# A helical minibinder against a Rid family hydrolase

The starting design is a helical minibinder of 63 residues, modelled with its first and third helices lying against a Rid family detoxifying hydrolase from unclassified Candidatus Saccharibacteria.

Target sequence: MKKQVFTDKAPSANHILSQAVESNGFIFVSGQIHQSPDGSLMNGSVSEKLDRIFSNISAILESAGSGLKNIVKVTIYVTDMSQMPELNEKYPTYFDSILPAREAVCVKELPLGATIEISVIAENN

Starting binder sequence: GFEDLSLVEKYKVLRGAALAFIAAKDEAGLERVVARMRETFGSTQELEGIFEFSRQKLREAMQ

Folding the sequences together gives this model.
């Protein structure tokens, strides 16, 4: 049985999607762009965008009793592969011991003019 | 000690050292960390990309 996950500490569009859905011991988090809970888009460095994205993901997972340490799969969308060196330099800092499975792809565009979007699957605590 | 750390922990320690040398504008120090990262993790396209990004940050700090 699936269960909606919600927090006001991350961006929401609850009329068209859930921030995450919990089912069968897993949490499926909607793709997060570098948007603040108030709707504004972070337009700084790749590292600053990642901090914003992972803050959103962390807030969503924590509201479900989970956390970044429980992430098992990460899907990364970028609009330009030139972002990957800085992304790869920063990315391990969000995890503790075992890195999640990961894929990264370049796409033509992302919502709201974002340049990075990240979707994760985490285990329930 | 360093040798007992997980690969992620080793990366974070060496990254912290690299950031400190960048803040100090110490090019030789940064290159010592780069060499240690190669010894620790091997040489991959992804890791070499990280080194070039770190060198760019140092060049920007020196300007």
């Amino acid at each position: 049985m699936k269960k909606q996950v919600f927090t006001d500490k991350a961006p929401s569009a609850n009329h068209i999607l859930s921030q995450a859905v919990e089912s069968n011991g897993f949490i499926f988090v909607s793709g997060q762009i570098h948007q603040s809970p108030d709707g504004s888009l972070m337009n700084g460095s790749v590292s600053e965008k990642l901090d914003r994205i992972f803050s959103n993901i962390s807030a969503i997972l924590e509201s479900a009793g989970s956390g970044l340490k429980n992430i098992v799969k990460v899907t990364i969308y970028v609009t330009d592969m030139s972002q990957m060196p800085e992304l790869n330099e920063k990315y391990p800092t969000y995890f503790d011991s075992i890195l999640p499975a990961r894929e990264a792809v370049c796409v033509k565009e992302l919502p709201l003019g974002a340049t990075i979007e990240i979707s994760v699957i985490a285990e329930n605590n | 000690g360093f040798e007992d750390l997980s690969l992620v922990e080793k990366y974070k320690v060496l990254r912290g050292a690299a950031l400190a040398f960048i803040a100090a504008k110490d090019e030789a120090g940064l290159e010592r960390v780069v060499a240690r990262m190669r010894e620790t993790f091997g040489s991959t396209q992804e890791l070499e990309g990280i080194f070039e990004f770190s060198r760019q940050k140092l060049r920007e700090a020196m300007q």

The site comprises a helical stretch of the target, from Pro85 to Thr93, and the loop that follows, including Phe95, Asp96, Ser97 and Leu99. The binder's first helix spans both parts with Val8, Tyr11, Lys12 and Arg15, while its third helix meets the helical stretch with Ile50 and Phe53.

All structures here are computed, as is every verdict on whether a change strengthens, weakens or preserves binding; nothing is measured. Each trial modifies the parent sequence, meaning the best design up to that point.

## The third helix and the target's helical stretch

The first trial changes the binder's Ser6 to Tyr and Ile50 to Tyr. Ser6, in a loop, only grazes target Asp96 and Ser97, whereas Ile50 packs against target Asn88 and Glu89. The variant is predicted to be a far worse binder than the parent sequence and is set aside. It has no reliable placement on the target. A tyrosine ring may be too large for the space isoleucine fills, but either replacement could be responsible.

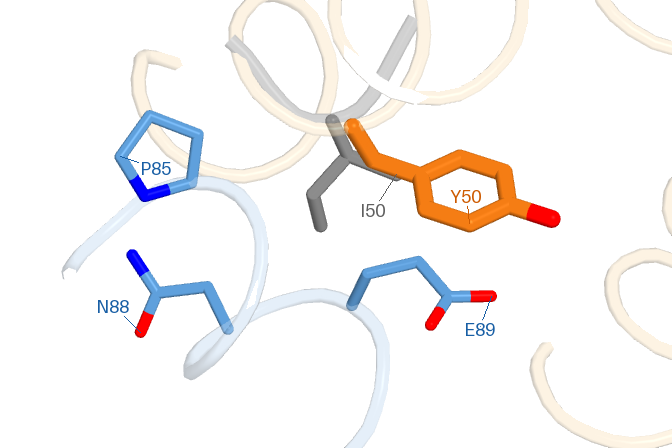
Ile50 to Tyr beside target Pro85, Asn88 and Glu89, with the variant laid onto the parent's pose; close-ups show the old side chain in gray, the new one in orange and target residues in blue. Each close-up shows one of several predicted models, with close polar atoms joined by dashes; the discussion ignores those that don't recur across predictions.

The second trial changes Phe53 to His. The binder's phenyl ring lies across target Pro85, Glu86 and Glu89. With this replacement, predicted binding goes down, and Phe53 stays. Histidine reaches the same residues, so the difference probably lies in the quality of the packing. A proline ring and the methylene groups of glutamate offer a nonpolar surface, which a smaller, more polar ring would cover less well.

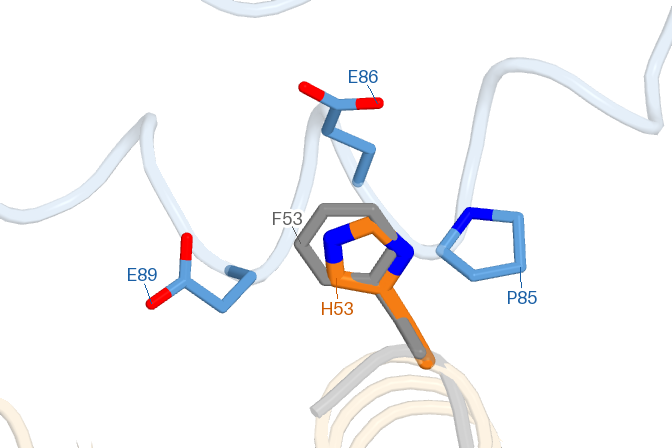
Phe53 to His, with target Pro85, Glu86 and Glu89.

The third trial changes Phe53 to Asn, putting an amide where the ring meets target Pro85, Glu86 and Glu89. The model suggests that binding is likely to be poorer, and the parent sequence stands. Asparagine still touches Pro85 and Glu86 but misses Glu89, consistent with a side chain too short and polar to stand in for the ring.

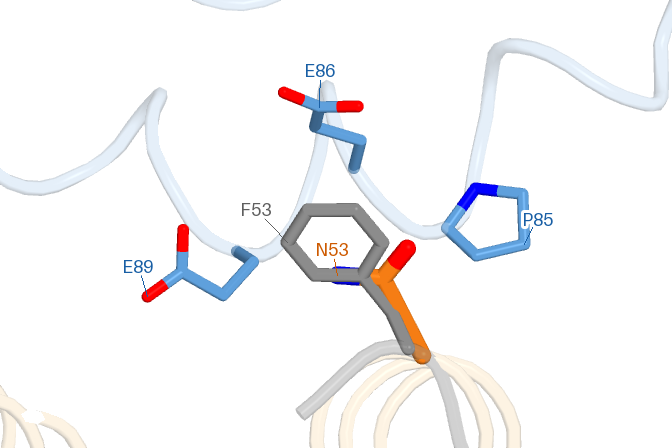
Phe53 to Asn, with target Pro85, Glu86 and Glu89.

## The target loop and the surroundings of Glu89

The fourth trial combines Val8 to Leu with Phe53 to Leu. The binder's Val8 rests on target Asp96, Ser97 and Leu99, and Phe53 on the helical patch just described. This variant is a worse predicted binder than the parent sequence and is dropped. Leu8 extends its contacts to target Pro92 and Phe95, while Leu53 holds Glu86 and Glu89 but leaves Pro85. Crowding at the loop or loss of the flat ring could explain the result; either way, touching more residues does not guarantee a better design.

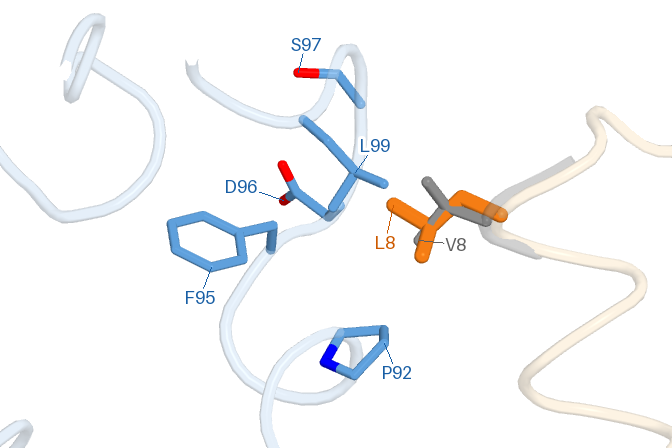
Val8 to Leu, with target Pro92, Phe95, Asp96, Ser97 and Leu99.

The fifth trial changes Val8 to Tyr alone, at the binder's contact with target Asp96, Ser97 and Leu99. If this replacement is applied, binding is expected to fall sharply, so valine remains. The model cannot dock the variant with confidence. The likely reason is steric: the target loop appears to lie close to the binder's helix here, leaving little room for a large, rigid ring.

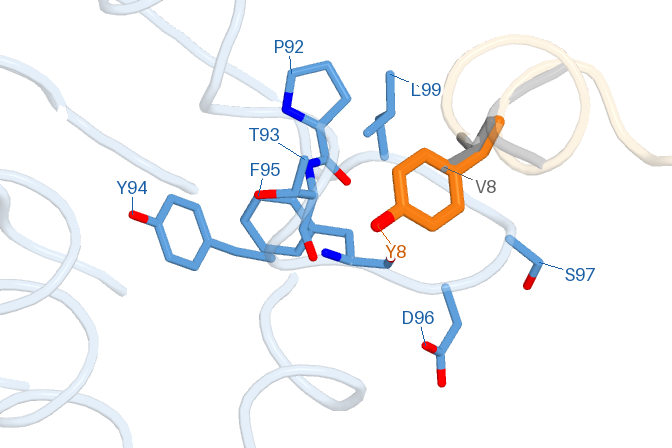
Val8 to Tyr, laid onto the parent's pose, with target Pro92 through Ser97 and Leu99.

The sixth trial changes Ser54 to Arg on the binder's third helix, where serine only brushes target Glu89. With this replacement, binding is predicted to be better, and the variant becomes the parent sequence. Arg54 packs along Glu89 and forms a salt bridge with it, although the binder's Arg15 loses its hydrogen bond to that residue's backbone. The gain plausibly comes from reach and charge together, since arginine can lay its long stem against the glutamate and present a positive group to the carboxylate.

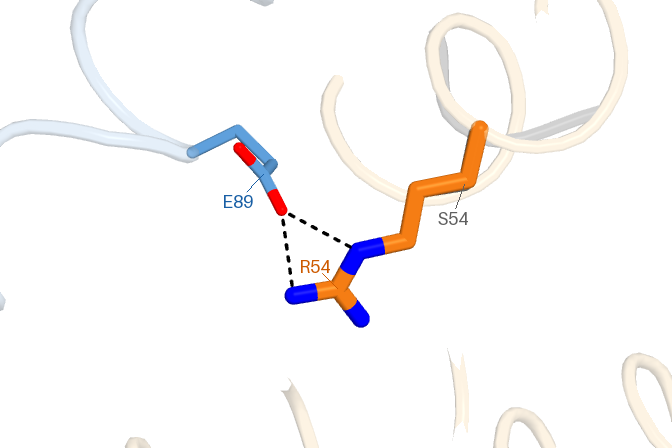
Ser54 to Arg, with target Glu89.

The seventh trial pairs Leu19 to Arg with Phe53 to His. The binder's Leu19 makes only glancing contact with target Glu89, and Phe53 in the new parent rests on Glu86 and Glu89. The variant is modelled as a far worse binder and is not kept. His53 retains the ring's partners, but Arg19 finds no lasting contact with the target, so a positive charge merely near Glu89 need not pair with it. Histidine was already unfavorable alone, although the change of parent prevents assigning the larger loss to Arg19.

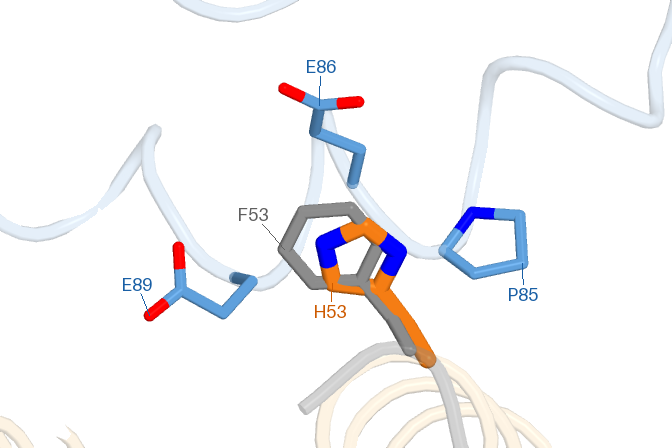
Phe53 to His, with target Pro85, Glu86 and Glu89.

The eighth trial changes the binder's Glu9 to Gln, at a position that skims target Asp96. Predicted binding stays essentially flat, and the parent sequence keeps Glu9. Glutamine makes the same marginal contact. Removing a negative charge near an aspartate might relieve repulsion, but these side chains seem too loosely associated for it to matter.

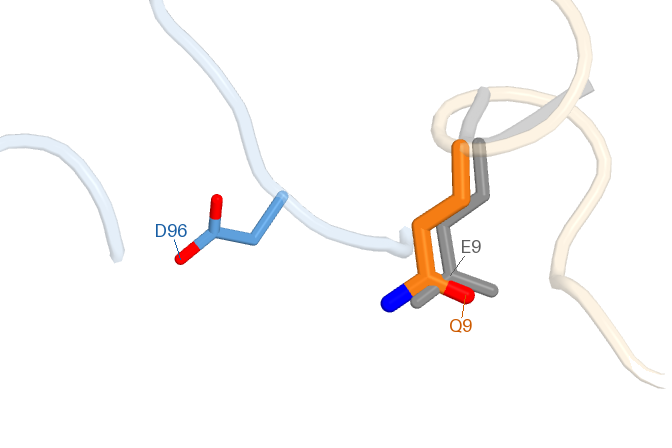
Glu9 to Gln, with target Asp96.

The ninth trial returns to Phe53 to Asn, now with Arg54 alongside and the ring resting on target Glu86 and Glu89. If this replacement is made, binding is expected to be much poorer, and the variant is discarded. Asn53 touches Pro85 and Glu86 and again misses Glu89. The binder's Lys57 gains a salt bridge with target Glu86, but that ion pair apparently cannot make up for the lost aromatic packing.

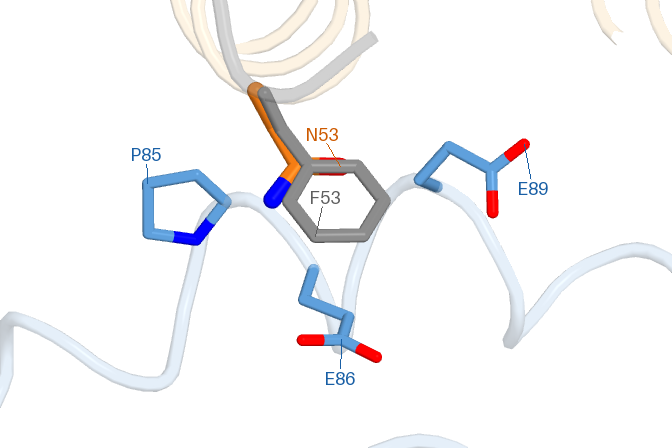
Phe53 to Asn in the Arg54 parent, with target Pro85, Glu86 and Glu89.

The tenth trial changes Phe53 to Gln, offering a longer amide where the ring packs against target Glu86 and Glu89. This variant is predicted to bind far worse than the parent sequence, which stays in place. No dependable bound arrangement emerges. Extra length does not rescue the amide, suggesting that the position needs a broad nonpolar face as well as reach.

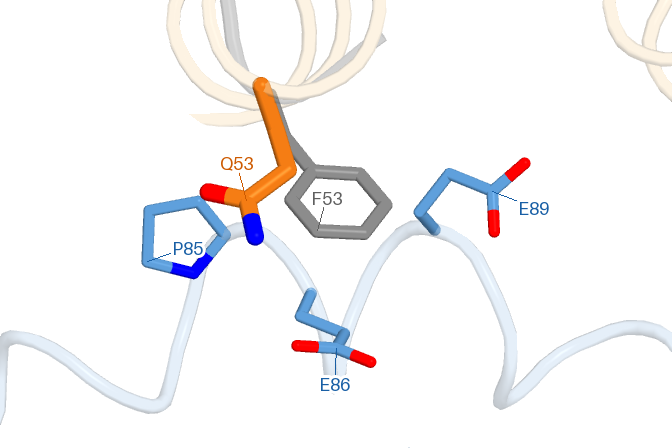
Phe53 to Gln, laid onto the parent's pose, with target Pro85, Glu86 and Glu89.

The eleventh trial changes Val8 to Thr, where the binder's valine meets target Asp96, Ser97 and Leu99. Computed binding holds about level, and Val8 is retained. Threonine packs against Asp96 and Ser97 and hydrogen bonds to the Ser97 backbone, but gives up Leu99. The binder's Arg15 also recovers its bond to the backbone of target Glu89. Threonine has nearly the shape of valine, so it probably fits the same space, with the polar gains offsetting the lost nonpolar contact.

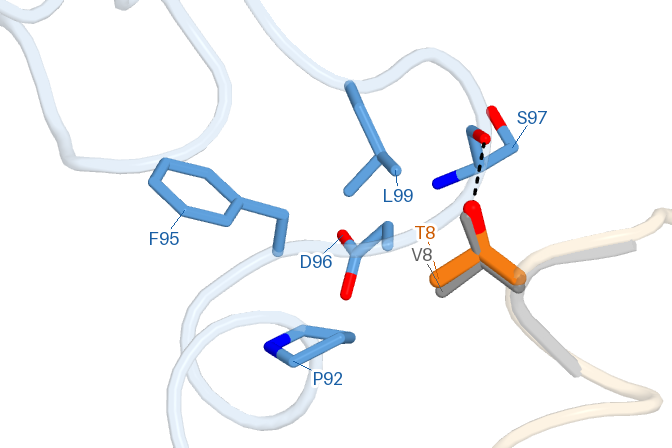
Val8 to Thr, with target Pro92, Phe95, Asp96, Ser97 and Leu99.

## The Pro85 edge and the first helix

The twelfth trial combines Val34 to Ala with Gly49 to Glu. Val34, on the binder's second helix, has no persistent contact with the target, and Gly49, on the third, scarcely reaches target Pro85. With both replacements, binding is likely to be better according to the model, and the variant becomes the parent sequence. Glu49 now packs against Pro85, while Ala34 remains out of the interface. The glutamate stem may supply surface that glycine lacks, and both new residues favor helices more than the old ones do. Neither is tested alone, so the credit belongs to the pair.

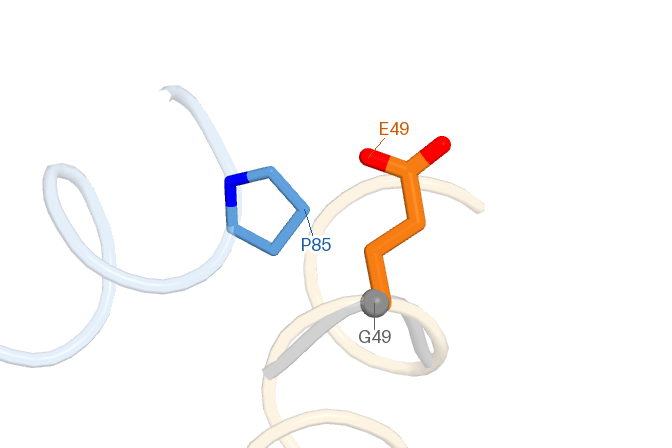
Gly49 to Glu, with target Pro85.

The thirteenth trial changes the binder's Arg15 to Glu. In the current parent, this arginine packs against target Glu89 and Thr93, forms a salt bridge with Glu89 and hydrogen bonds to its backbone. The variant is a much worse predicted binder, so Arg15 stays. Its position on the target becomes uncertain. Reversing the charge presumably turns attraction to Glu89 into repulsion, while also removing a hydrogen bond donor.

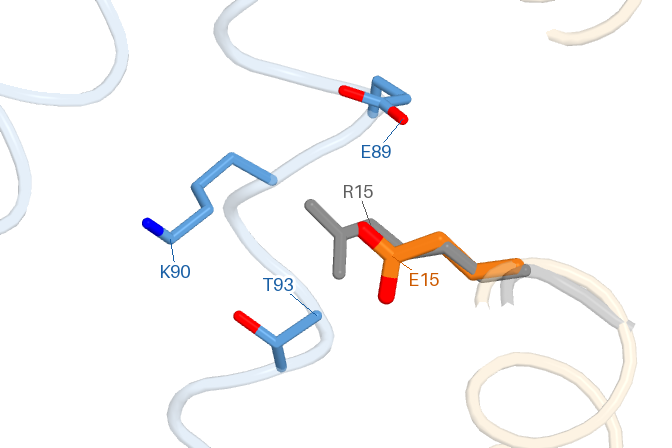
Arg15 to Glu, with target Glu89, Lys90 and Thr93.

The fourteenth trial changes Lys12 to Arg and Leu19 to Ile. The binder's Lys12 lies against target Thr93 and hydrogen bonds to the Phe95 backbone, while Leu19 grazes Glu89. If these replacements are applied, binding is expected to go down, and neither is adopted. Arg12 bonds to the backbones of Thr93 and Phe95 and forms a salt bridge with Asp96, but no longer packs on Thr93. Ile19 has no stable target contact. Lost packing or a poorer fit of branched isoleucine in the helix may outweigh the new polar bonds, though the contacts do not settle the cause.

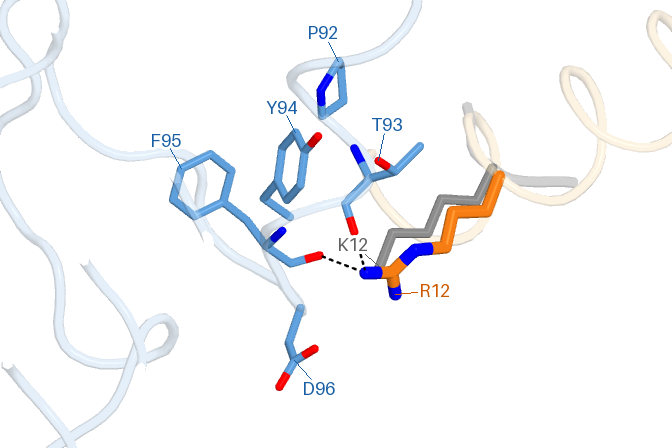
Lys12 to Arg, with target Pro92, Thr93, Tyr94, Phe95 and Asp96.

The fifteenth trial pairs Ser6 to Thr with Arg54 to Leu. The binder's Ser6 lightly touches target Asp96, and Arg54 both packs and pairs with Glu89. Binding is predicted to be poorer, and the parent sequence is unchanged. Thr6 packs against target Ser97, and Leu54 keeps the packing on Glu89 without the salt bridge. Given the earlier gain from arginine, the missing charge is the likelier cause, though Thr6 may contribute.

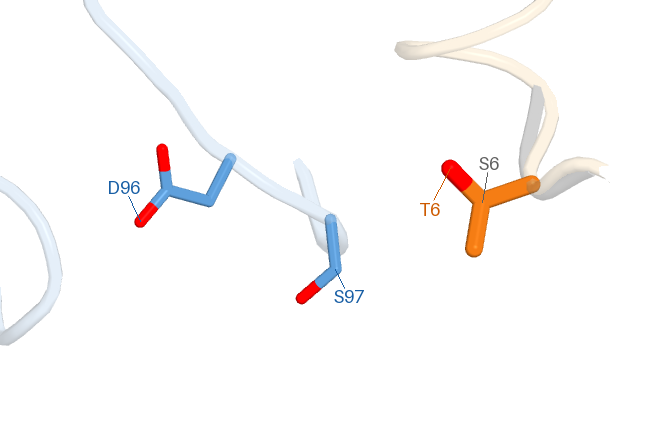
Ser6 to Thr, with target Asp96 and Ser97.

The sixteenth trial changes Tyr11 to Lys and Phe53 to Lys. The binder's Tyr11 stacks against target Pro92 and hydrogen bonds to the Glu89 backbone, while Phe53 covers Glu86 and Glu89. The variant is computed to be a far worse binder than the parent sequence and is left behind. The model finds no convincing complex. Although lysine complements the site's negative charge, flexible chains probably cannot reproduce the packing of these rings. Tyr11 is never replaced alone, so its share of the loss is unknown.

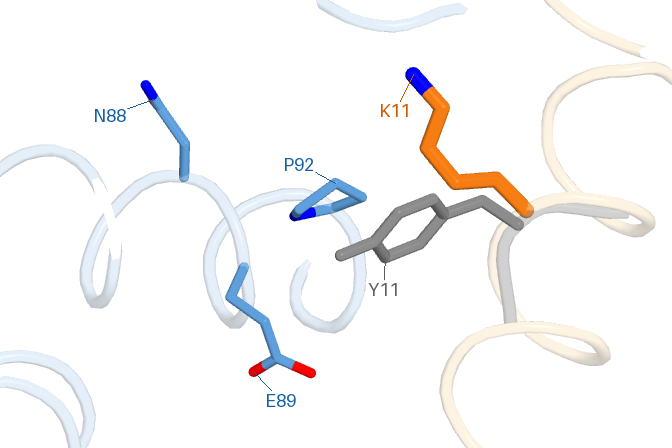
Tyr11 to Lys, laid onto the parent's pose, with target Asn88, Glu89 and Pro92.

The seventeenth trial changes Glu9 to Asn and Lys12 to Asn. The binder's Glu9 is at the fringe of target Asp96, and Lys12 engages Thr93 and the Phe95 backbone. With these replacements, predicted binding drops, and the parent sequence is retained. Asn9 hydrogen bonds to the Asp96 backbone. Asn12 keeps the packing on Thr93 but bonds to the backbone of Pro92 instead of Phe95, and the binder's Val8 gains contact with Pro92. The new bonds may be worth less than lysine's reach and charge, or asparagine's low helix propensity may count against the pair.

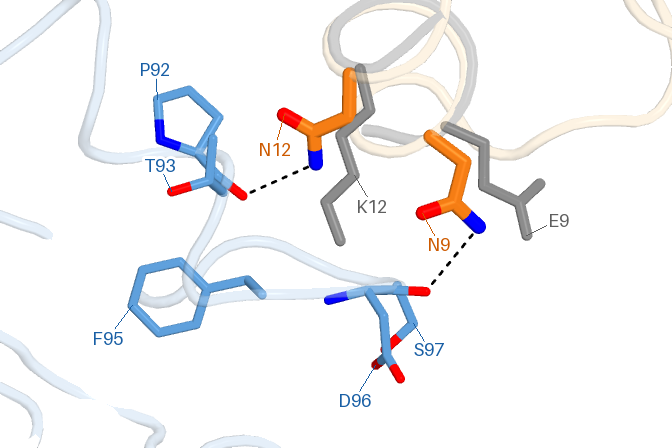
Lys12 to Asn and Glu9 to Asn, with target Pro92, Thr93, Phe95, Asp96 and Ser97.

## The interface as a whole

The best design overall comes from the twelfth trial and carries Val34 to Ala, Gly49 to Glu and Ser54 to Arg. It is predicted to bind far better than the starting design, with a confidently modelled interface.

Final binder sequence: GFEDLSLVEKYKVLRGAALAFIAAKDEAGLERVAARMRETFGSTQELEEIFEFRRQKLREAMQ

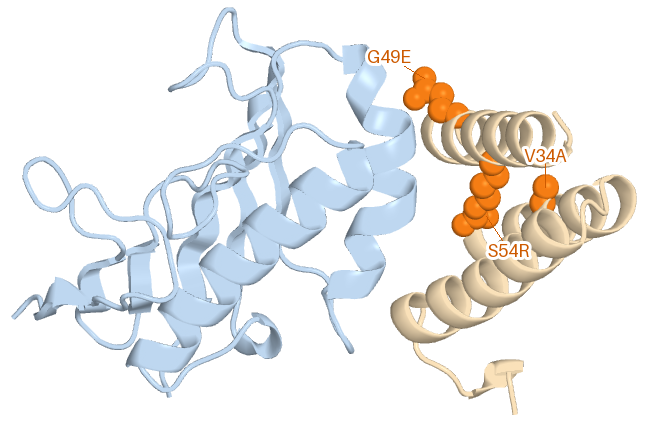
The final complex, with the target in pale blue, the binder in pale orange and the side chains that differ from the start as orange spheres.

The predictions favor a binder organized around target Glu89. Binder positions 15 and 54 suit arginine, whose length and charge provide both packing and a salt bridge. Position 53 favors phenylalanine over every alternative tried. Position 8 suits a compact branched residue, valine or threonine, against the target loop. Glu49 beside target Pro85 is favored together with Ala34, while position 9 accepts glutamate or glutamine. Tyr11, Lys12 and Ile50 are worth preserving for their contacts, though the evidence comes only from paired replacements.

The predictions disfavor a negative charge at position 15, polar substitutes for the ring at 53 and a bulky aromatic at 8. They also caution against giving up established packing for extra hydrogen bonds or salt bridges, which do not by themselves make a better modelled binder.